# Nanobody variants against a DUF4154 domain-containing protein

The target is a DUF4154 domain-containing protein from Oxalobacteraceae: MAGLSRFALRRRAVRSLALPALLAMLAWSGAAAAQPSVENQVKAAYLFKFAGFVEWPEGSFTRTDSPLQIGVAGNDALADQLEQMVAGRTVAGHAISVRKLRRGDALHGVHILFIGAGERSSVIDMLAAARGQSVLTVSDADDSIALGCMIAFVVAQDRLRFDVALGQVNSSRLRISARMLAAANRVQGAT

The starting nanobody, numbered sequentially along its chain: QVQLVETGGGLVQPGGSLRLSCTASGFTFKDYNMNWVRQAPGKGLEWLSLINPGGDDTSYADSVKGRFTISRDNAKNTLYLQMNSLQPDDTAVYFCARPEEEDFLDDDQNAGHWGQGTQVTVSS

Here is the predicted structure of the unmutated complex.
Amino acid sequence: MAGLSRFALRRRAVRSLALPALLAMLAWSGAAAAQPSVENQVKAAYLFKFAGFVEWPEGSFTRTDSPLQIGVAGNDALADQLEQMVAGRTVAGHAISVRKLRRGDALHGVHILFIGAGERSSVIDMLAAARGQSVLTVSDADDSIALGCMIAFVVAQDRLRFDVALGQVNSSRLRISARMLAAANRVQGAT
Amino acid sequence: QVQLVETGGGLVQPGGSLRLSCTASGFTFKDYNMNWVRQAPGKGLEWLSLINPGGDDTSYADSVKGRFTISRDNAKNTLYLQMNSLQPDDTAVYFCARPEEEDFLDDDQNAGHWGQGTQVTVSS
């Protein structure tokens, strides 16, 4: 395996060439499969794309141009890359705001919440905080769907894909477009 | 050139059944997830069902679960939707859909190939 499925990163991450030259001579034994920054670029692209294919209920935006807020917990590097990606861009007239969140932070105004893989209790607590709020929950934790998450990042066919827990989405007031559902790796209904 | 041609629609009474077919050409059908979606008069698109390339992993929208069955025949490049217990709310144009390339993130203008659809009308 050549390590990364570079197809998931259509834009090739050229930015890393200047820095890795110094680090590469020290990382001879640490050549892991994928660099975190490359994988995080793909996750950031998905989070940005989801913002255009999900409808929030009436009242989720104070004004028609209020920011769409993406909260990122447990992966500050992902938050940084997402912030760079969405700078100067809008989705349906909303500028995109990225917030770094910690366990226990209020989710006021958050429309999409990404919860990084980590301690299971942290994932559970953050999902509990989002319950009852019209927040799209996304995670890369292994059992996140079973814990009540709406979108789970998974690796399928050597690519980063996503699964949808449609039952969780349907029990919220969110709507996921047919185009996004058609692109999912799996769609799980209510059990 | 990707082509998806839906057939099997028609007029049916409530409680009736129909079987829709979608014949695919211009791509390697057996390598793709395939979907059924519909659009009722004056409504947006509704996702109904998804089937994986092998045909052994399927999923359904709650609105059709238990009544509709997706299947595929990779040797015939054909996708099927068996629709049972049809109700007036099932009246719509039904489309089969290939995912927007295999990667949702691509900006390819050819993404989301859909057929022209087949009309299903359920009326008493």
């Amino acid at each position: 395996m050549a390590g990364l499925s570079r197809f998931a990163l259509r834009r090739r991450a050229v930015r890393s060439l200047a820095l890795p030259a110094l680090l590469a001579m020290l990382a001879w034994s640490g050549a892991a499969a994928a660099q975190p920054s490359v994988e995080n670029q793909v996750k950031a692209a998905y989070l940005f794309k989801f913002a255009g294919f999900v409808e929030w209920p009436e009242g989720s935006f104070t004004r028609t141009d209020s920011p769409l807020q993406i909260g990122v917990a447990g992966n500050d590097a992902l938050a940084d890359q997402l912030e760079q990606m969405v700078a100067g861009r809008t989705v349906a007239g909303h500028a995109i705001s990225v917030r770094k969140l910690r366990r226990g932070d209020a989710l006021h105004g958050v429309h999409i919440l990404f919860i990084g893989a980590g301690e299971r209790s942290s994932v559970i607590d953050m999902l509990a905080a989002a319950r009852g709020q019209s927040v799209l929950t996304v995670s890369d934790a292994d059992d996140s769907i079973a814990l009540g998450c709406m979108i789970a990042f998974v690796v399928a066919q050597d690519r980063l894909r996503f699964d949808v827990a449609l039952g969780q989405v349907n029990s919220s007031r969110l709507r996921i477009s047919a185009r996004m559902l058609a692109a999912a790796n799996r769609v799980q209904g209510a059990t | 050139q990707v082509q998806l041609v839906e057939t099997g629609g028609g007029l049916v009474q409530p409680g009736g059944s129909l079987r829709l077919s979608c014949t695919a050409s211009g791509f390697t059908f057996k390598d793709y997830n395939m979907n059924w979606v519909r659009q009722a008069p004056g409504k947006g698109l509704e996702w109904l069902s998804l089937i994986n390339p092998g045909g052994d992993d399927t999923s359904y929208a709650d609105s059709v679960k238990g009544r509709f069955t997706i299947s595929r025949d990779n040797a015939k490049n054909t996708l099927y939707l068996q629709m049972n217990s049809l109700q007036p709310d099932d009246t719509a144009v039904y489309f089969c859909a290939r995912p927007e390339e295999e990667d949702f993130l691509d900006d390819d203008q050819n993404a989301g190939h859909w057929g022209q659809g087949t009309q299903v009308t359920v009326s008493s």

All structures and outcomes here come from computed predictions of the interface, not from measurements.

1. Leu105 to Thr, in the binder's CDR3, is predicted to be harmless but no help, so leucine stays. Leucine lies against target Ala45, Tyr46 and Lys49, whereas the smaller threonine only grazes target Arg10 and Ala45. New contacts from binder Glu101 and Trp114 may offset the lost packing.

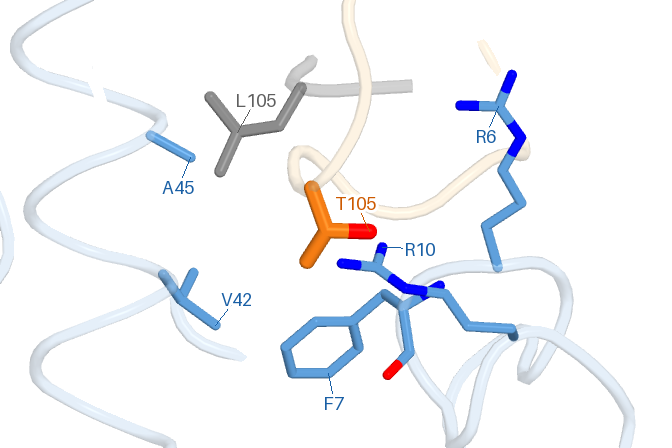
Leu105 to Thr, with the old side chain gray, the new one orange and target residues, including Arg10 and Ala45, blue. In every panel, a dashed line is a polar contact in that particular model; only those that persist from model to model count as bonds in the text.

2. With Asn35 to Glu in CDR1, the design is predicted to bind far worse. Asparagine sits against target Ala182 and hydrogen-bonds to its backbone. The glutamate variant cannot be placed reliably, so we can only infer that a charged group unable to donate a hydrogen bond suits this spot poorly.

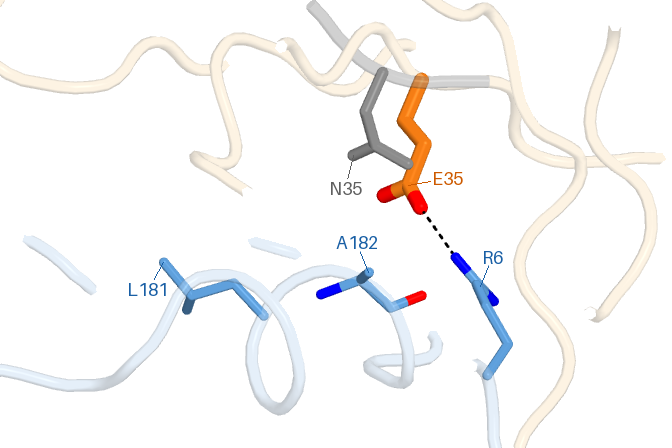
Asn35 to Glu, with target Arg6, Leu181 and Ala182.

3. Asp107 to Gln in CDR3 leaves the ranking about level and is not kept. Aspartate just brushes target Lys49, and glutamine is similarly peripheral, skimming target Leu4, Lys49 and Arg89. The binder shifts and its Phe104 gains a backbone hydrogen bond to that lysine, without evident benefit.

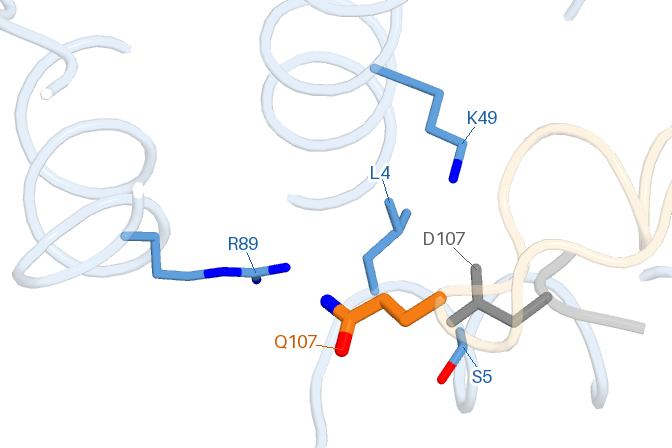
Asp107 to Gln, with target Leu4, Lys49 and Arg89.

4. Phe104 to Trp in CDR3 is predicted to be tolerated, with no gain, and phenylalanine remains. Either ring nestles among target Tyr46, Lys49, Phe50, Phe53, Phe162, Met180 and Ala183, and tryptophan adds a backbone hydrogen bond to the lysine. This largely hydrophobic pocket seems to accept the bigger aromatic with some adjustment of the pose.

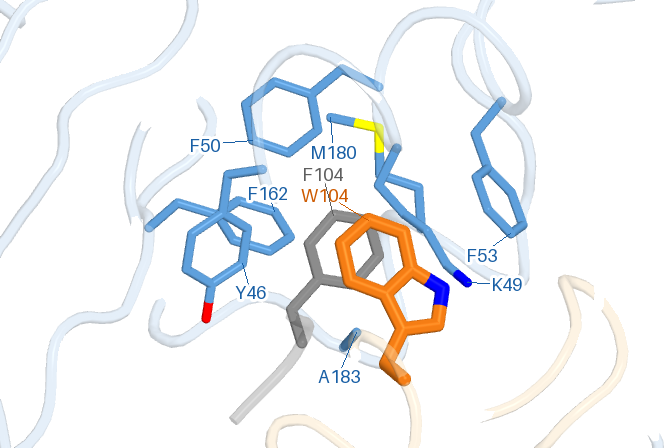
Phe104 to Trp among target Tyr46, Phe50, Phe53, Phe162 and Met180.

5. Swapping Asp103 to Val in CDR3 makes no real difference to the ranking, so aspartate stays. Its marginal contact with target Arg10 goes, and valine finds no steady partner, although binder Pro99 now meets target Ala183.

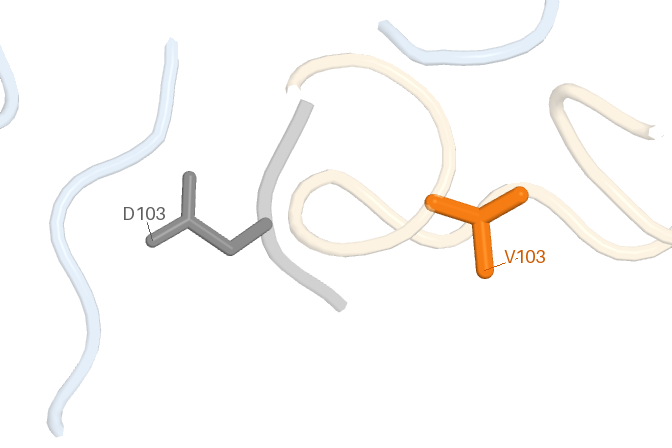
Asp103 to Val, with no target residue near enough to draw.

6. Asp103 to Tyr also ranks alongside the best design so far and is set aside. Even this large ring makes no lasting contact in place of the brush with target Arg10, which suggests that position 103 contributes little to the interface.

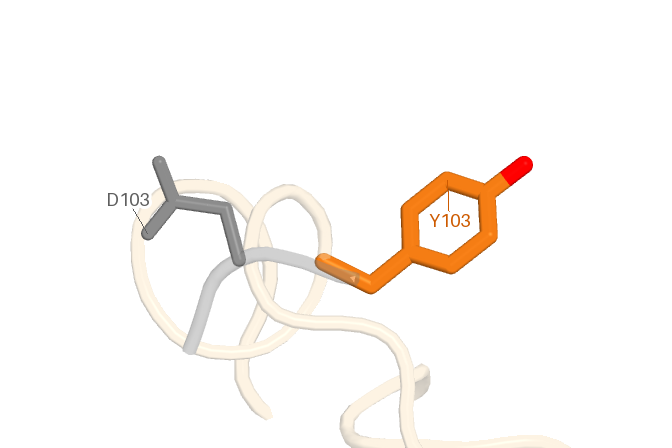
Asp103 to Tyr, with no target residue within drawing range.

7. Glu100 to Thr in CDR3 is predicted to bind better, giving a new best design so far. Glutamate forms a salt bridge with target Arg179, while threonine hardly reaches target Ala183. The pose moves, however, bringing binder Trp47 and Pro99 against target Ala182. Giving up the long, charged side chain may let the binder settle more snugly on this helix.

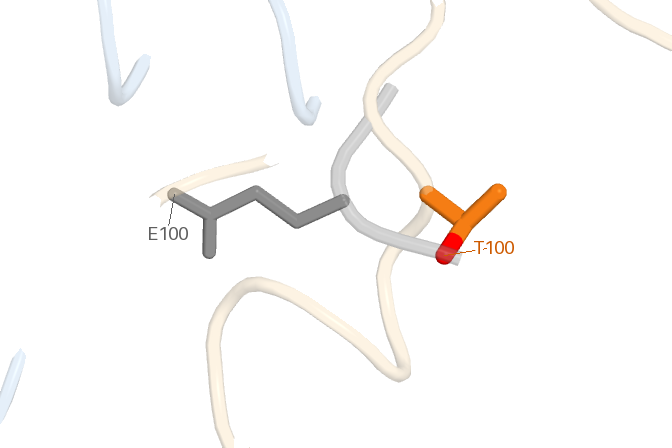
Glu100 to Thr, with no target residue close enough to show.

8. Asn33 to Thr in CDR1 is predicted to be neutral and is not adopted. Asparagine's hydrogen bond to the backbone of target Asn185 gives way to glancing contacts with target Arg161 and Ala184. That bond may be dispensable, or balanced by new packing of binder Leu50 and Glu101 in the shifted pose.

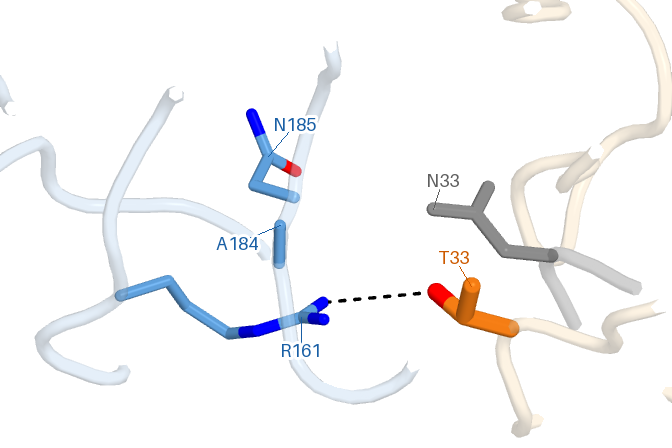
Asn33 to Thr, with target Arg161, Ala184 and Asn185.

9. Asp106 to Ser and Gln109 to Pro, made together in CDR3, rank higher, and both carry forward. Asp106 has no steady partner going into this design, whereas Ser106 makes a backbone hydrogen bond to target Lys49. Neither residue at 109 holds a target contact, though proline might stiffen the loop. The pose shifts and binder Glu102 loses its salt bridge with target Arg159. We cannot assign the gain to either swap alone.

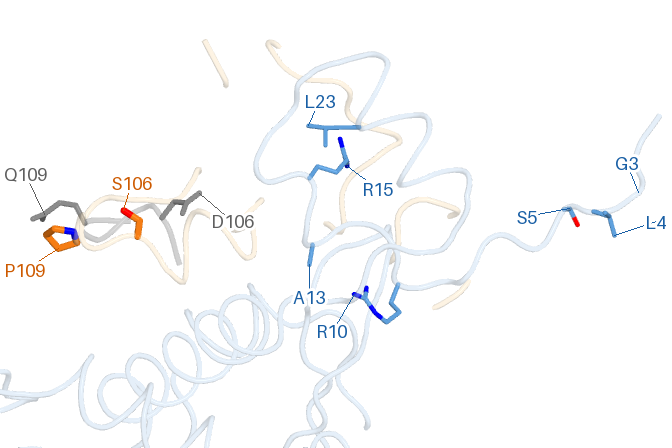
Asp106 to Ser and Gln109 to Pro, with target residues including Leu4, Ser5 and Arg10.

10. Lys30 to Gly in CDR1 is predicted to be harmless, with nothing gained, so lysine stays. Neither residue engages the target consistently, which probably explains why removing the whole side chain matters so little.

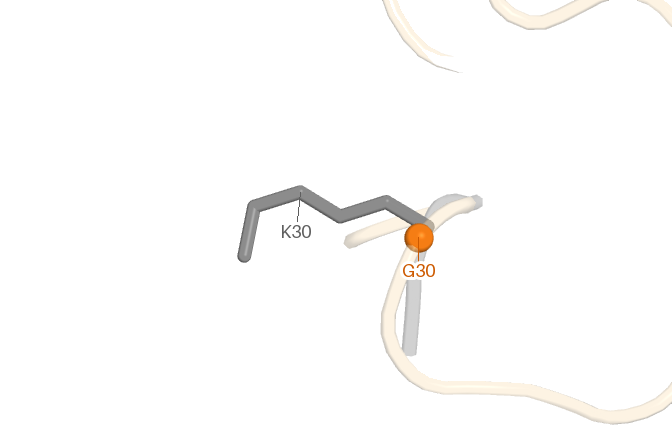
Lys30 to Gly, with no target residue near enough to appear.

11. The ranking holds steady with Glu101 to Asp in CDR3, and glutamate is retained. Glutamate lies along target Arg159 and Arg161 and forms salt bridges with both; the shorter aspartate keeps only the bridge to Arg159. Binder Glu102 pairs with that arginine again, perhaps making up the difference.

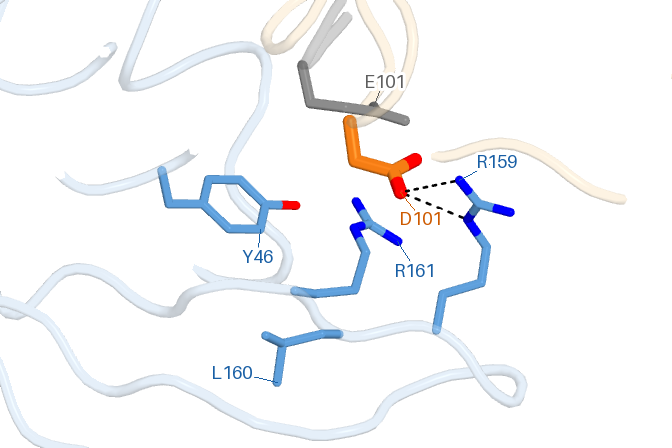
Glu101 to Asp, with target Tyr46, Arg159, Leu160 and Arg161.

12. Leu50 to Ile in CDR2 and Ala111 to Leu in CDR3 are together predicted to be tolerated, but bring no advantage and are dropped. Isoleucine trades light contacts around target Leu181 to Val187 for firmer packing on Val187, while position 111 loses a faint contact with target Arg179. The swaps could each be neutral or could cancel out.

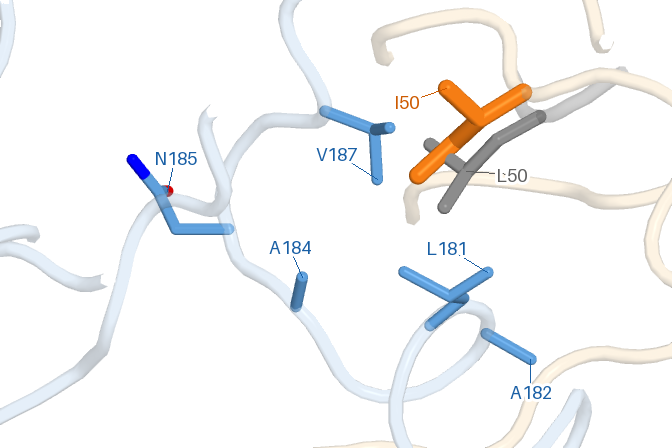
Leu50 to Ile, with target Leu181, Ala182, Ala184, Asn185 and Val187.

13. Asn35 to Tyr is predicted to be severely damaging. The ring still rests on target Ala182, but the hydrogen bond to that residue's backbone is gone, and new contacts from binder Leu50 and Ala111 do not compensate. Taken with the glutamate result, this suggests that the site favors a neutral amide able to bond to the main chain.

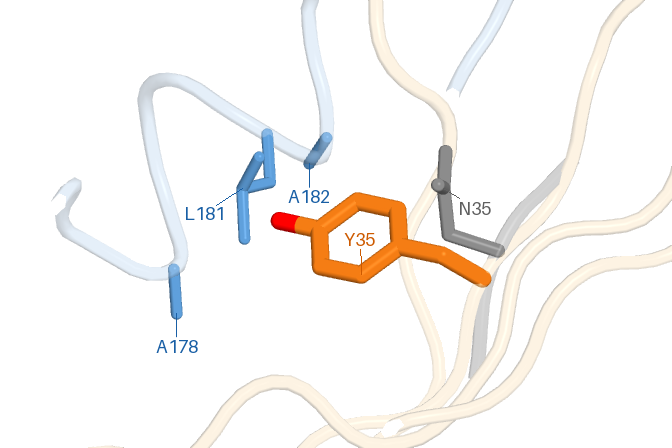
Asn35 to Tyr, with target Ala178, Leu181 and Ala182.

14. Pro99 to Tyr in CDR3 is predicted to be helpful and joins the best design so far. Proline packs only against target Ala182, while tyrosine spreads over target Arg179, Ala182 and Ala183. Small alanines leave a shallow helix face that a flat ring can cover, a plausible source of the gain. As the pose adjusts, binder Phe104 gains a backbone hydrogen bond to target Lys49, and binder Asn33 loses its bond to target Asn185.

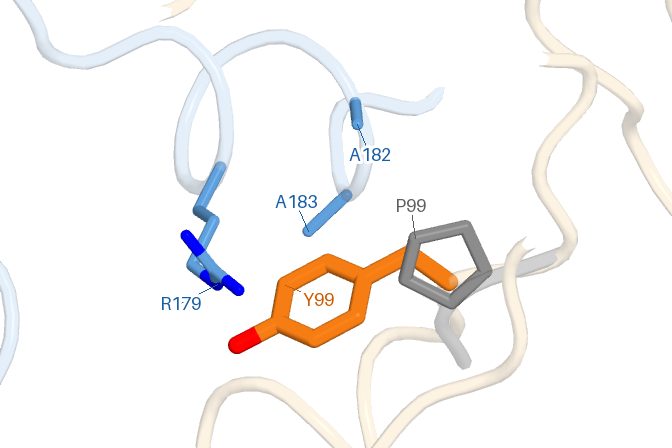
Pro99 to Tyr, with target Arg179, Ala182 and Ala183.

15. Asn110 to Asp in CDR3 ranks about the same and is not kept. Neither side chain has a stable target contact, so the added charge has no obvious partner. The pose moves and binder Glu101 loses its packing against target Arg161, at no apparent cost.

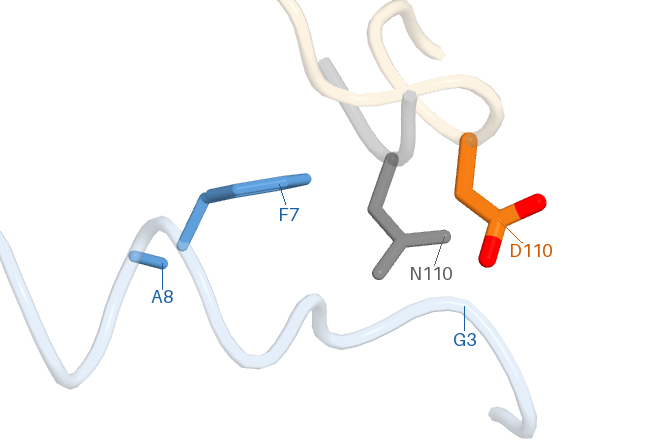
Asn110 to Asp, with target Gly3, Phe7 and Ala8.

16. With Tyr99 to Asp, the design is predicted to bind worse, so tyrosine stays. Aspartate gives up the packing across target Arg179, Ala182 and Ala183 for a salt bridge with target Arg161, while binder Glu101 loses its own bridge to that arginine. The swap seems merely to exchange one ion pair for another while uncovering the helix.

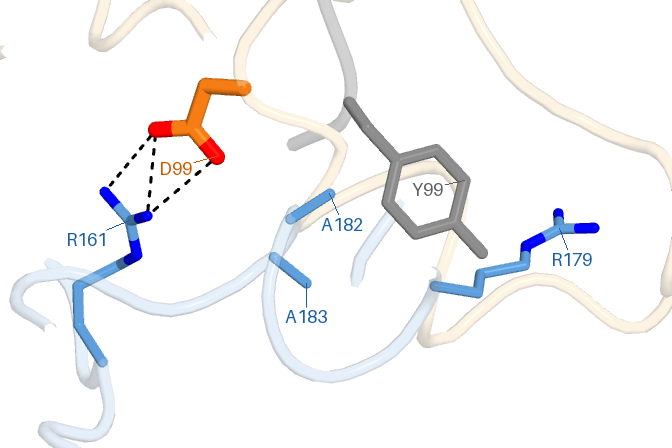
Tyr99 to Asp, with target Arg161, Arg179, Ala182 and Ala183.

17. Asn35 to Gln is predicted to be tolerated but no better, leaving asparagine in place. Glutamine preserves both the packing on target Ala182 and the hydrogen bond to its backbone as the pose shifts. Since glutamate is almost the same size and ranks far lower, the neutral amide appears to matter more than exact length.

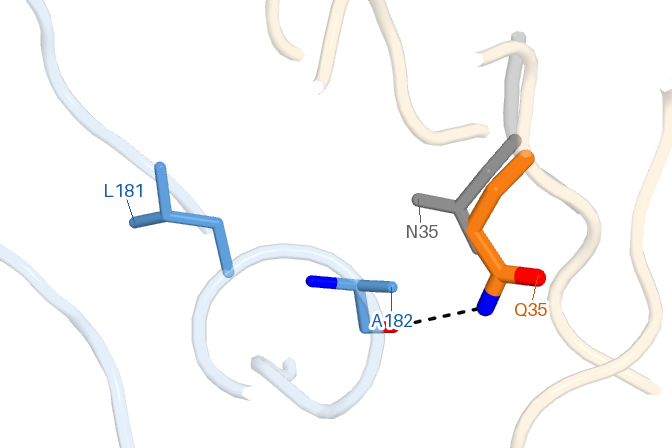
Asn35 to Gln, with target Leu181 and Ala182.

The best design overall is design 14, which combines Pro99 to Tyr, Glu100 to Thr, Asp106 to Ser and Gln109 to Pro. It ranks far higher than the start, and its interface is predicted with confidence.

Its sequence is: QVQLVETGGGLVQPGGSLRLSCTASGFTFKDYNMNWVRQAPGKGLEWLSLINPGGDDTSYADSVKGRFTISRDNAKNTLYLQMNSLQPDDTAVYFCARYTEEDFLSDDPNAGHWGQGTQVTVSS

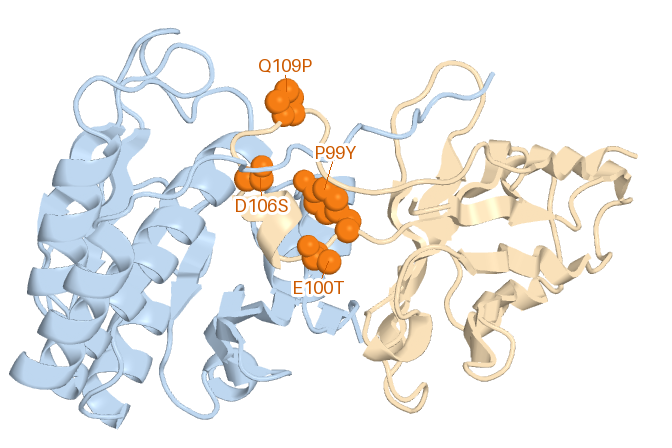
The whole final complex, with the target pale blue, the binder pale orange and the side chains that differ from the start as orange spheres.

The predictions favor a binder that fits closely around the target helix bearing Ala182. That means a neutral amide, Asn or Gln, at binder position 35 to hydrogen-bond to the backbone, with Tyr99 and framework Trp47 covering the helix surface. They also favor Thr over Glu at 100, and Ser106 with Pro109 as a pair. An aromatic at 104, either Phe or Trp, fills the hydrophobic pocket, though nothing smaller is tested there.

Around this core, the modelled interface pairs binder Glu101 with target Arg159 and Arg161, and binder Asp57 with target Arg186, while binder Ser59 and Asp62 hydrogen-bond to the target backbone. Of these, only 101 is varied, and Asp serves about as well. The swaps at peripheral binder positions 30, 103, 107 and 110 change little. The predictions argue against Glu or Tyr at 35 and Asp at 99, and at both 99 and 100 they favor close packing of the binder on the helix over a salt bridge from that position.